Target, a CarboxypepD_reg-like domain-containing protein from Flavobacterium: MKKILIVLFLSLSLFSFSQKLKFKKGIVTVDGVEFVKYNEEGFFTSYSTLNDVEFITVLSTSYEERNQAYYSTPNPSKFGIKPTITKSVYTVKFPKLDKELTTNMFRKDLITAVYKNKILNEDGSINEENVDTFISKYNNENLKLKIN

Starting design, a 73-residue minibinder: DDVYLKVTIQLPVPQGNKIKVVERDFEVDIDDEGEVEVAYNLPQEFEEDAGEVLEKAIDFVVALARKAKEALQ

This is the structural model for those sequences.
């Protein structure tokens, strides 16, 4: 069964506040305020500051994982259940710093983490110390070993 | 106003004479005016092979998001 996540954004008559990322027409906003620009080209995405300085690139790759449903379902082939599932993994690079991490954070999850960890200073420049902290927090060495 | 939906779908992608199950997250945003943006991240090696399956998956998540928006009015 497909998993469904529904996030409700309530009408103008409500005064509830939370951080809301919105990707629209090449711009990411946070609570309606422009944050960064994006350009998606299939398996490759570039993120730039509002001044068009590229600071993050994301390469989508894959790995195979054992499908638990196959091993927990009697006669799984009868239901078309396969023994492996191909999953996404992302190589996130900071090209100006020659640094990278491997993660399974998708799009909104990734950029939310970028925003919350203050990768960009208020003036739009990259904060190298916060990039190092970010990589230390989110890099997944186990996923990196599974690529290829 | 805005509706956001994140759906994990297992796509049965044909590869030669076999079917490979590719799991992907789809993000769907619908704004106040009903304009829809769908994002997924399919690696290049599956993009051409997934054609019709991907198109049907996109139609499905868009339809689901529109129904969710209707129900929340």
């Amino acid at each position: 069964m497909k998993k469904i996540l529904i996030v409700l954004f309530l009408s103008l008559s409500l005064f509830s506040f939370s951080q809301k990322l919105k990707f629209k027409k090449g711009i990411v906003t946070v609570d309606g305020v422009e944050f960064v620009k994006y350009n998606e080209e299939g398996f490759f995405t570039s993120y730039s500051t509002l001044n068009d300085v590229e600071f993050i690139t994301v390469l989508s790759t894959s790995y195979e994982e054992r499908n638990q449903a196959y091993y927990s379902t009697p006669n799984p082939s009868k239901f078309g259940i396969k023994p492996t599932i191909t999953k996404s993994v992302y190589t996130v690079k900071f090209p100006k710093l020659d640094k990278e991490l491997t993660t399974n954070m998708f799009r909104k999850d990734l950029i939310t983490a970028v925003y919350k960890n203050k990768i960009l200073n208020e003036d739009g420049s990259i904060n190298e110390e916060n990039v190092d902290t970010f990589i230390s927090k989110y890099n997944n060495e186990n996923l990196k070993l599974k690529i290829n | 106003d805005d509706v956001y939906l994140k759906v994990t779908i297992q796509l049965p992608v044909p590869q030669g004479n076999k079917i490979k199950v590719v799991e992907r997250d789809f993000e769907v945003d619908i704004d106040d005016e009903g304009e829809v943006e769908v994002a997924y991240n399919l690696p290049q090696e599956f993009e051409e092979d997934a054609g019709e399956v991907l198109e049907k998956a996109i139609d499905f998540v868009v339809a689901l998001a529109r129904k969710a928006k209707e129900a929340l009015q």

The site on the target includes strand residues F44–T45, L59–S62 and I85–S88, loop residues G42, F43, F106 and R107, helical K108 and D109, and a hydrophobic stretch near the N-terminus. Every structure and binding outcome here comes from computation, not experiment. Each step makes substitutions in the incumbent, the best binder so far. The first incumbent is the starting design, which has no reliably predicted placement on the target.

## Step 1: E47H

E47 sits in the binder's first helix, with no dependable contacts. In the E47H variant, predicted recognition of the target is about equal to the incumbent's. H47 lies against target F43, a reasonable pairing of rings that brings no clear gain. The substitution is not kept.

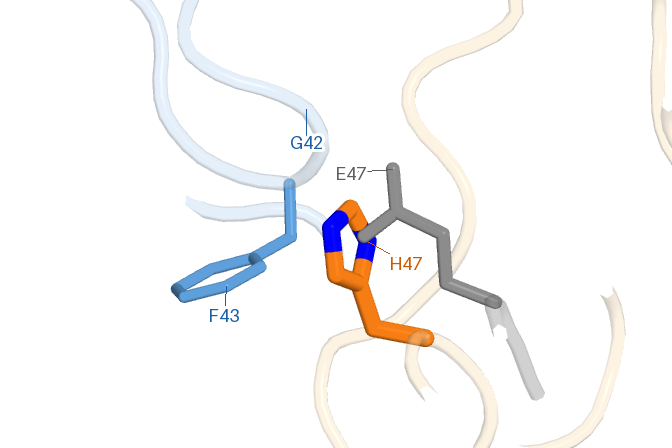
E47H near target G42 and F43, with the old side chain gray, the new one orange and target residues blue, as in all close-ups. Throughout, dashed lines are the polar contacts of just the one model drawn; the text goes by what most predictions agree on, which may be fewer bonds.

## Step 2: Q44M

Q44, in a binder loop, has no established partner. Under Q44M, predicted binding is worse. The variant also lacks a reliable placement, so contacts cannot explain why methionine fares poorly. Q44 stays.

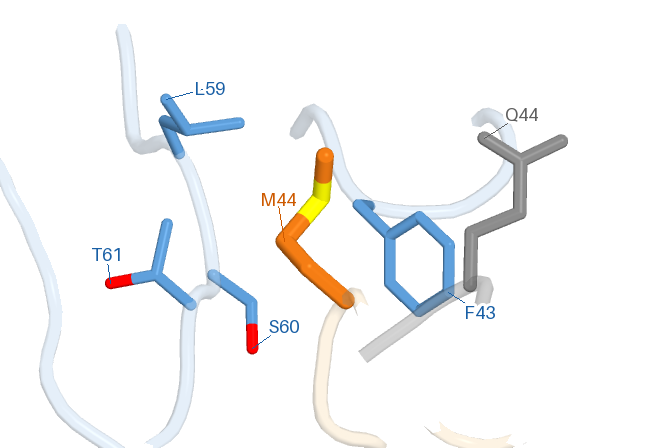
Q44M near target F43, L59, S60 and T61, with the old binder laid onto the new pose.

## Step 3: D2L and N41F

Two polar binder residues without known contacts turn hydrophobic, D2 in the first strand and N41 in a loop. For this pair, the model expects binding to fall. No credible complex emerges, and the loss cannot be assigned to either substitution. Both are dropped.

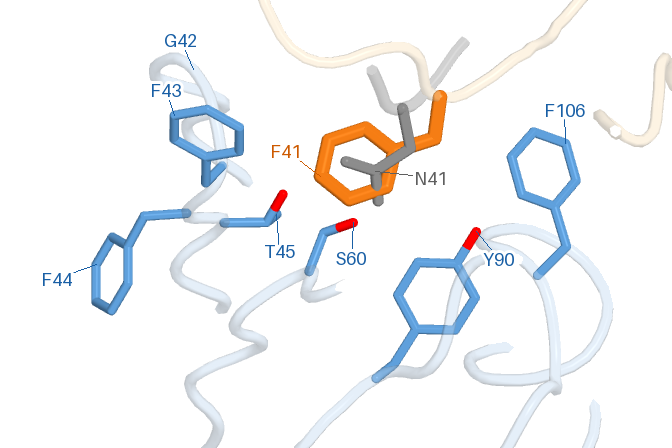
N41F near target F43, T45, S60 and F106.

## Step 4: L5S

L5, in the binder's first strand, has no assignable contacts. In the L5S variant, modelled recognition roughly matches the incumbent's. The small hydroxyl side chain leaves the placement just as uncertain, and L5 stays.

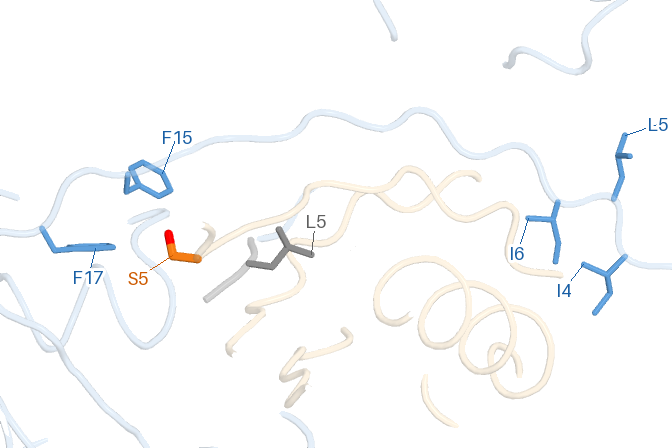
L5S near target I4, L5, I6, F15 and F17.

## Step 5: E37W

E37, in the binder's third strand, has no settled partner. Under E37W, computed binding is worse. Tryptophan offers a broad surface for packing, but no trustworthy interface forms to explain the result. It is discarded.

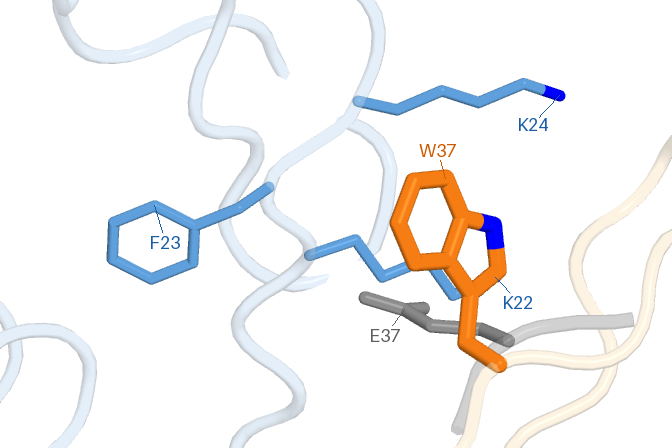
E37W near target K22, F23 and K24, with the old binder laid onto the new pose.

## Step 6: Y4R and E27F

The binder's first strand gains a positive charge at Y4, and its second loses a negative one at E27; neither has defined contacts. For this pair, the model expects binding to fall. Placement remains unresolved and the effects cannot be separated. Neither is kept.

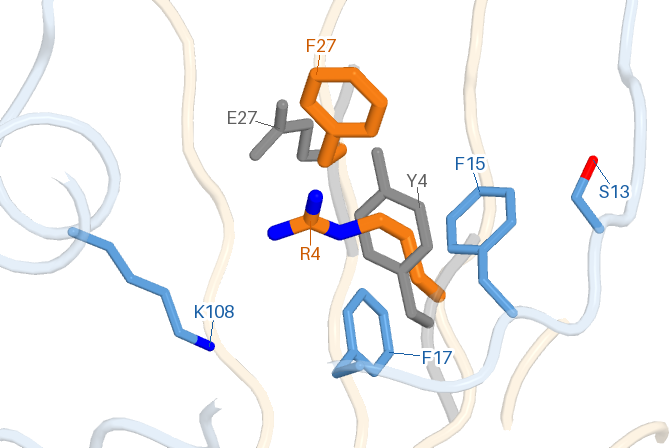
Y4R and E27F with target S13, F15, F17 and K108, the old binder laid onto the new pose.

## Step 7: E23L

E23 lies in the binder's second strand, without a known partner. In the E23L variant, predicted recognition is poorer than in the incumbent. Leucine yields no dependable contacts from which to infer a cause, and E23 stays.

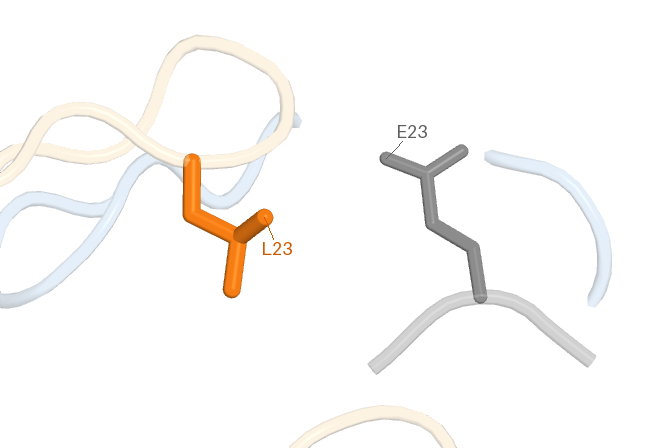
E23L, with the old binder laid onto the new pose and no target residue close enough to draw.

## Step 8: V22N

The neighbouring binder residue, V22, also has no established contacts. Under V22N, modelled binding is worse. Asparagine generally suits strands less well than valine, which may matter, though the uncertain complex offers no evidence. V22 stays.

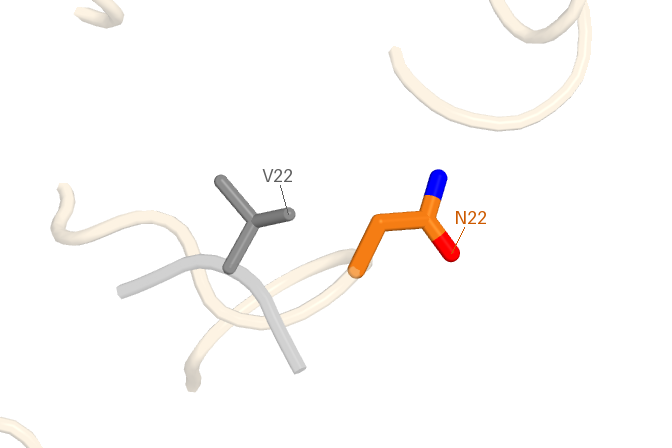
V22N, with the old binder laid onto the new pose and no target residue close enough to draw.

## Step 9: N41Q

Binder loop residue N41, without defined contacts, is lengthened by one methylene. For N41Q, the model expects binding to rise sharply. The binder now has a credible placement. Q41 hydrogen-bonds to target T45 and the backbone of G42, packs against F43, S60 and F106, and uses its own backbone to bond to S60. The extra length probably lets the amide reach polar partners that asparagine cannot. This variant becomes the incumbent.

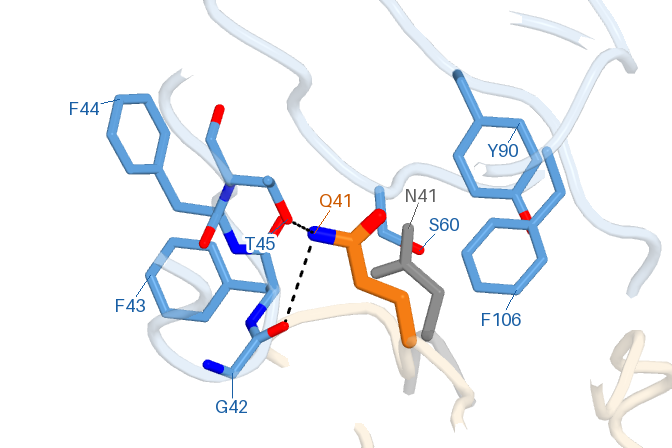
N41Q among target G42, F43, T45, S60 and F106.

## Step 10: D25P

D25, in the binder's second strand, only grazes target S88, N104 and F106. In the D25P variant, predicted recognition is improved over the incumbent. P25 rests against target F106, and its nonpolar ring plausibly suits that aromatic neighbour better than a carboxylate does.

Elsewhere, binder Q44 gains a backbone-to-backbone hydrogen bond with target S60, and binder E47 packs on target F43. Binder Q41 loses its backbone bond to S60, and binder I19 its packing on target K82. D25P is carried forward.

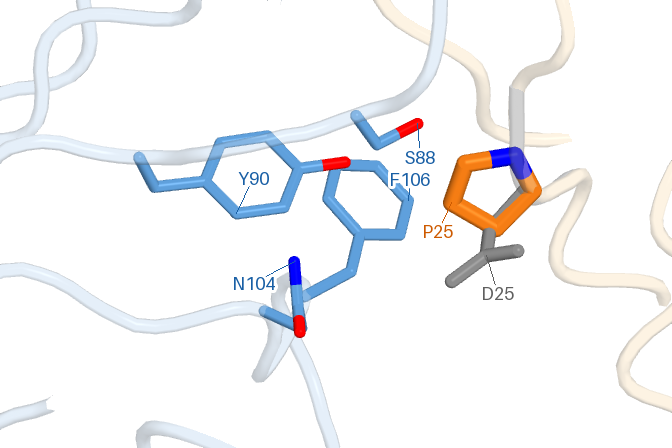
D25P near target S88, Y90, N104 and F106.

## Step 11: Q41F

Binder Q41 hydrogen-bonds to target G42 and T45 while lying against F43, S60 and F106. Under Q41F, predicted binding is far worse. The reliable placement disappears. Phenylalanine is bulkier and cannot make the amide's hydrogen bonds, so aromatic neighbours alone apparently do not make this a place for a ring. Q41 stays.

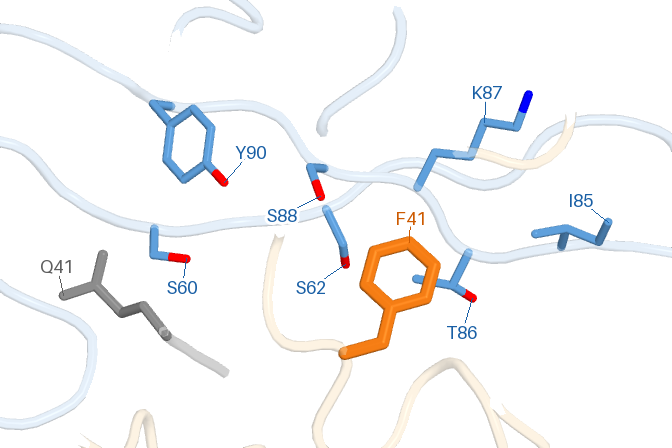
Q41F with target S60, S62, T86, S88 and Y90, the variant laid onto the earlier design's pose.

## Step 12: D2M and E37R

Binder D2 forms a salt bridge with target K22, and binder E37 brushes target F23 and K24. For D2M with E37R, the model expects binding to fall steeply. The complex is no longer well defined. Removing two acids and adding an arginine near target lysines may be unfavourable, but neither substitution is isolated. Both are dropped.

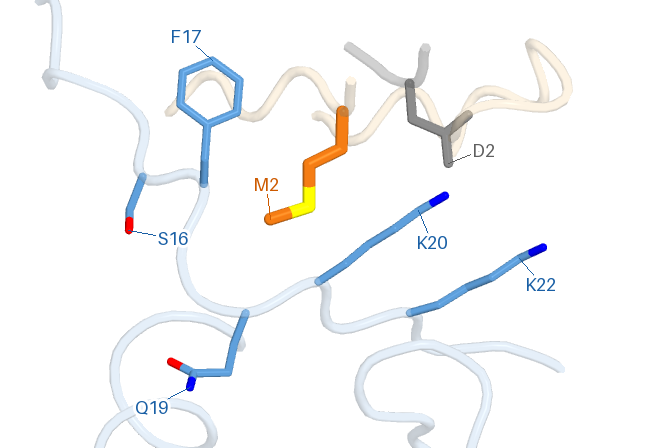
D2M near target F17, Q19, K20 and K22.

## Step 13: Q41I and Q44N

Binder Q41 bonds to target G42 and T45, while binder Q44 packs on target F43 and pairs backbones with S60. In the Q41I, Q44N variant, modelled recognition is far poorer than in the incumbent. No dependable placement survives. Losing the amide at 41 would fit step 11, although the shorter side chain at 44 may contribute. Neither is kept.

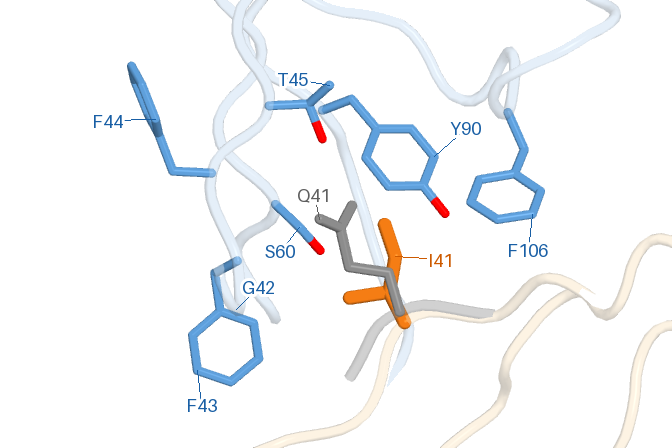
Q41I near target G42, F43, T45, S60 and F106.

## Step 14: K20R and R24V

In the binder's second strand, K20 forms a salt bridge with target E64. Binder R24 hydrogen-bonds to target S60 and the T61 backbone, and packs on S88. Under K20R with R24V, computed binding is better. R20 hydrogen-bonds to target T86, while V24 only skims S88.

Binder E23 gains a backbone-to-backbone bond with target S88, and binder Q41 recovers its backbone bond to S60. Binder D1 now packs on target K22, whose salt bridge to binder D2 is lost. A compact, strand-favouring valine may let the two backbones pair more closely, but the credit belongs to the substitutions jointly. Both enter the incumbent.

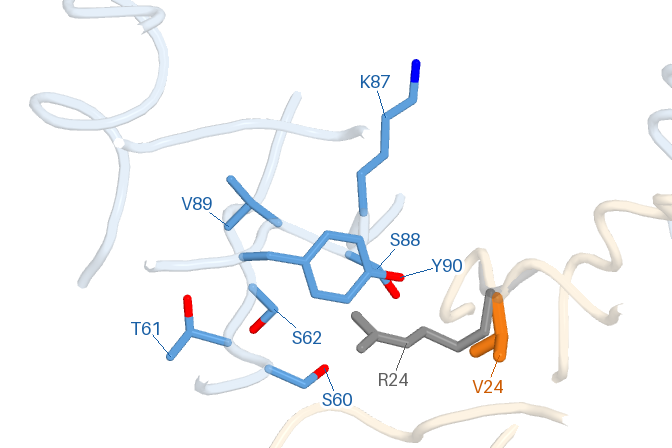
R24V near target S60, T61, S62, K87 and S88.

## Step 15: Q44E

Binder Q44 packs on target F43 and pairs backbones with S60. For Q44E, the model expects binding to hold about steady. E44 keeps both interactions, probably because it has a similar shape and the hydrogen bond needs only the main chain. Q44 stays.

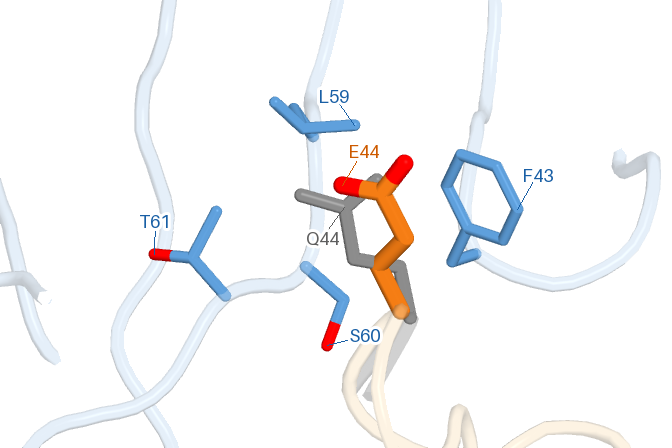
Q44E near target F43, L59, S60 and T61.

## Step 16: Q41I and E45L

In the binder's loop, Q41 hydrogen-bonds to target G42, T45 and S60, and E45 to target S62. In the Q41I, E45L variant, predicted recognition is far poorer than in the incumbent. I41 still packs on target F43, S60 and F106 but makes no hydrogen bonds, and L45 finds no lasting partner.

Binder E23 also loses its backbone bonds to target S88. New salt bridges from binder D2 and E23 to target K22 and K87, respectively, do not compensate, nor does binder P43 packing on target T86. Packing seems a poor replacement for this loop's polar contacts, though each substitution's share is unknown. Both are dropped.

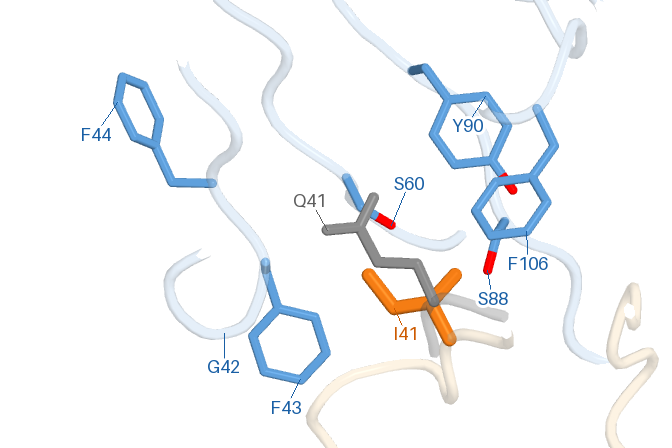
Q41I near target G42, F43, S60 and F106.

## Step 17: K18E and I19V

In the binder's second strand, K18 has no persistent contact and I19 just reaches target K82. Under K18E with I19V, predicted binding is essentially unaffected. E18 remains unpartnered and V19 still grazes K82, suggesting that both positions are peripheral. Neither is kept.

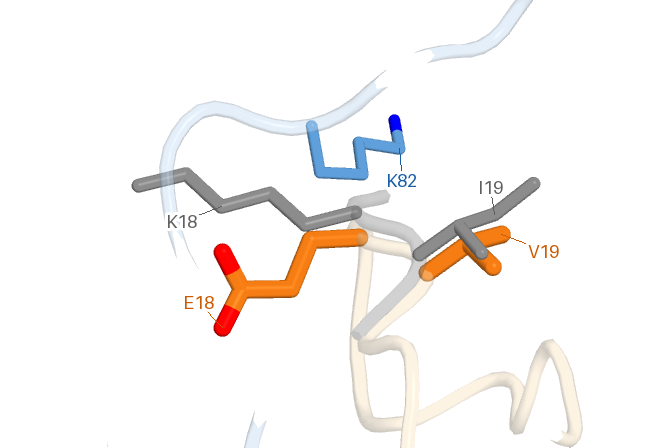
K18E and I19V near target K82.

## The final design

The best design overall carries N41Q, D25P, K20R and R24V. It has a confidently modelled interface and is predicted to bind far better than the start.

Final sequence: DDVYLKVTIQLPVPQGNKIRVVEVPFEVDIDDEGEVEVAYQLPQEFEEDAGEVLEKAIDFVVALARKAKEALQ

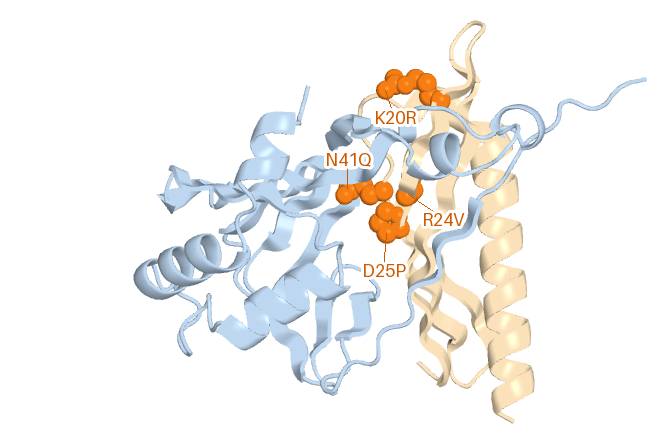
The final complex, with the target pale blue, the binder pale orange and side chains that differ from the start as orange spheres.

## What the target wants

The predictions most strongly favor glutamine at binder position 41, long enough to pack among target F43, S60 and F106 and polar enough to bond to G42 and T45. The rest of that binder loop holds target S60 through backbone bonds and S62 through E45, with either glutamine or glutamate acceptable at 44.

They also favor a binder strand whose residues 21 and 23 pair backbones with target T86 and S88. Proline at 25 supplies nonpolar packing on target F106, and arginine at 20 with valine at 24 is favored as a pair.

Other modelled contacts were not tested individually. Binder E27, D29 and K6 form salt bridges with target R107, K108 and D109, respectively, and binder V7, I9 and F60 pack on target L12, L8 and L10.

The predictions argue against shortening the side chain at binder position 41, making it hydrophobic, or combining D2M with E37R. Hydrophobic replacements that give up the loop's hydrogen bonds are the clearest thing to avoid.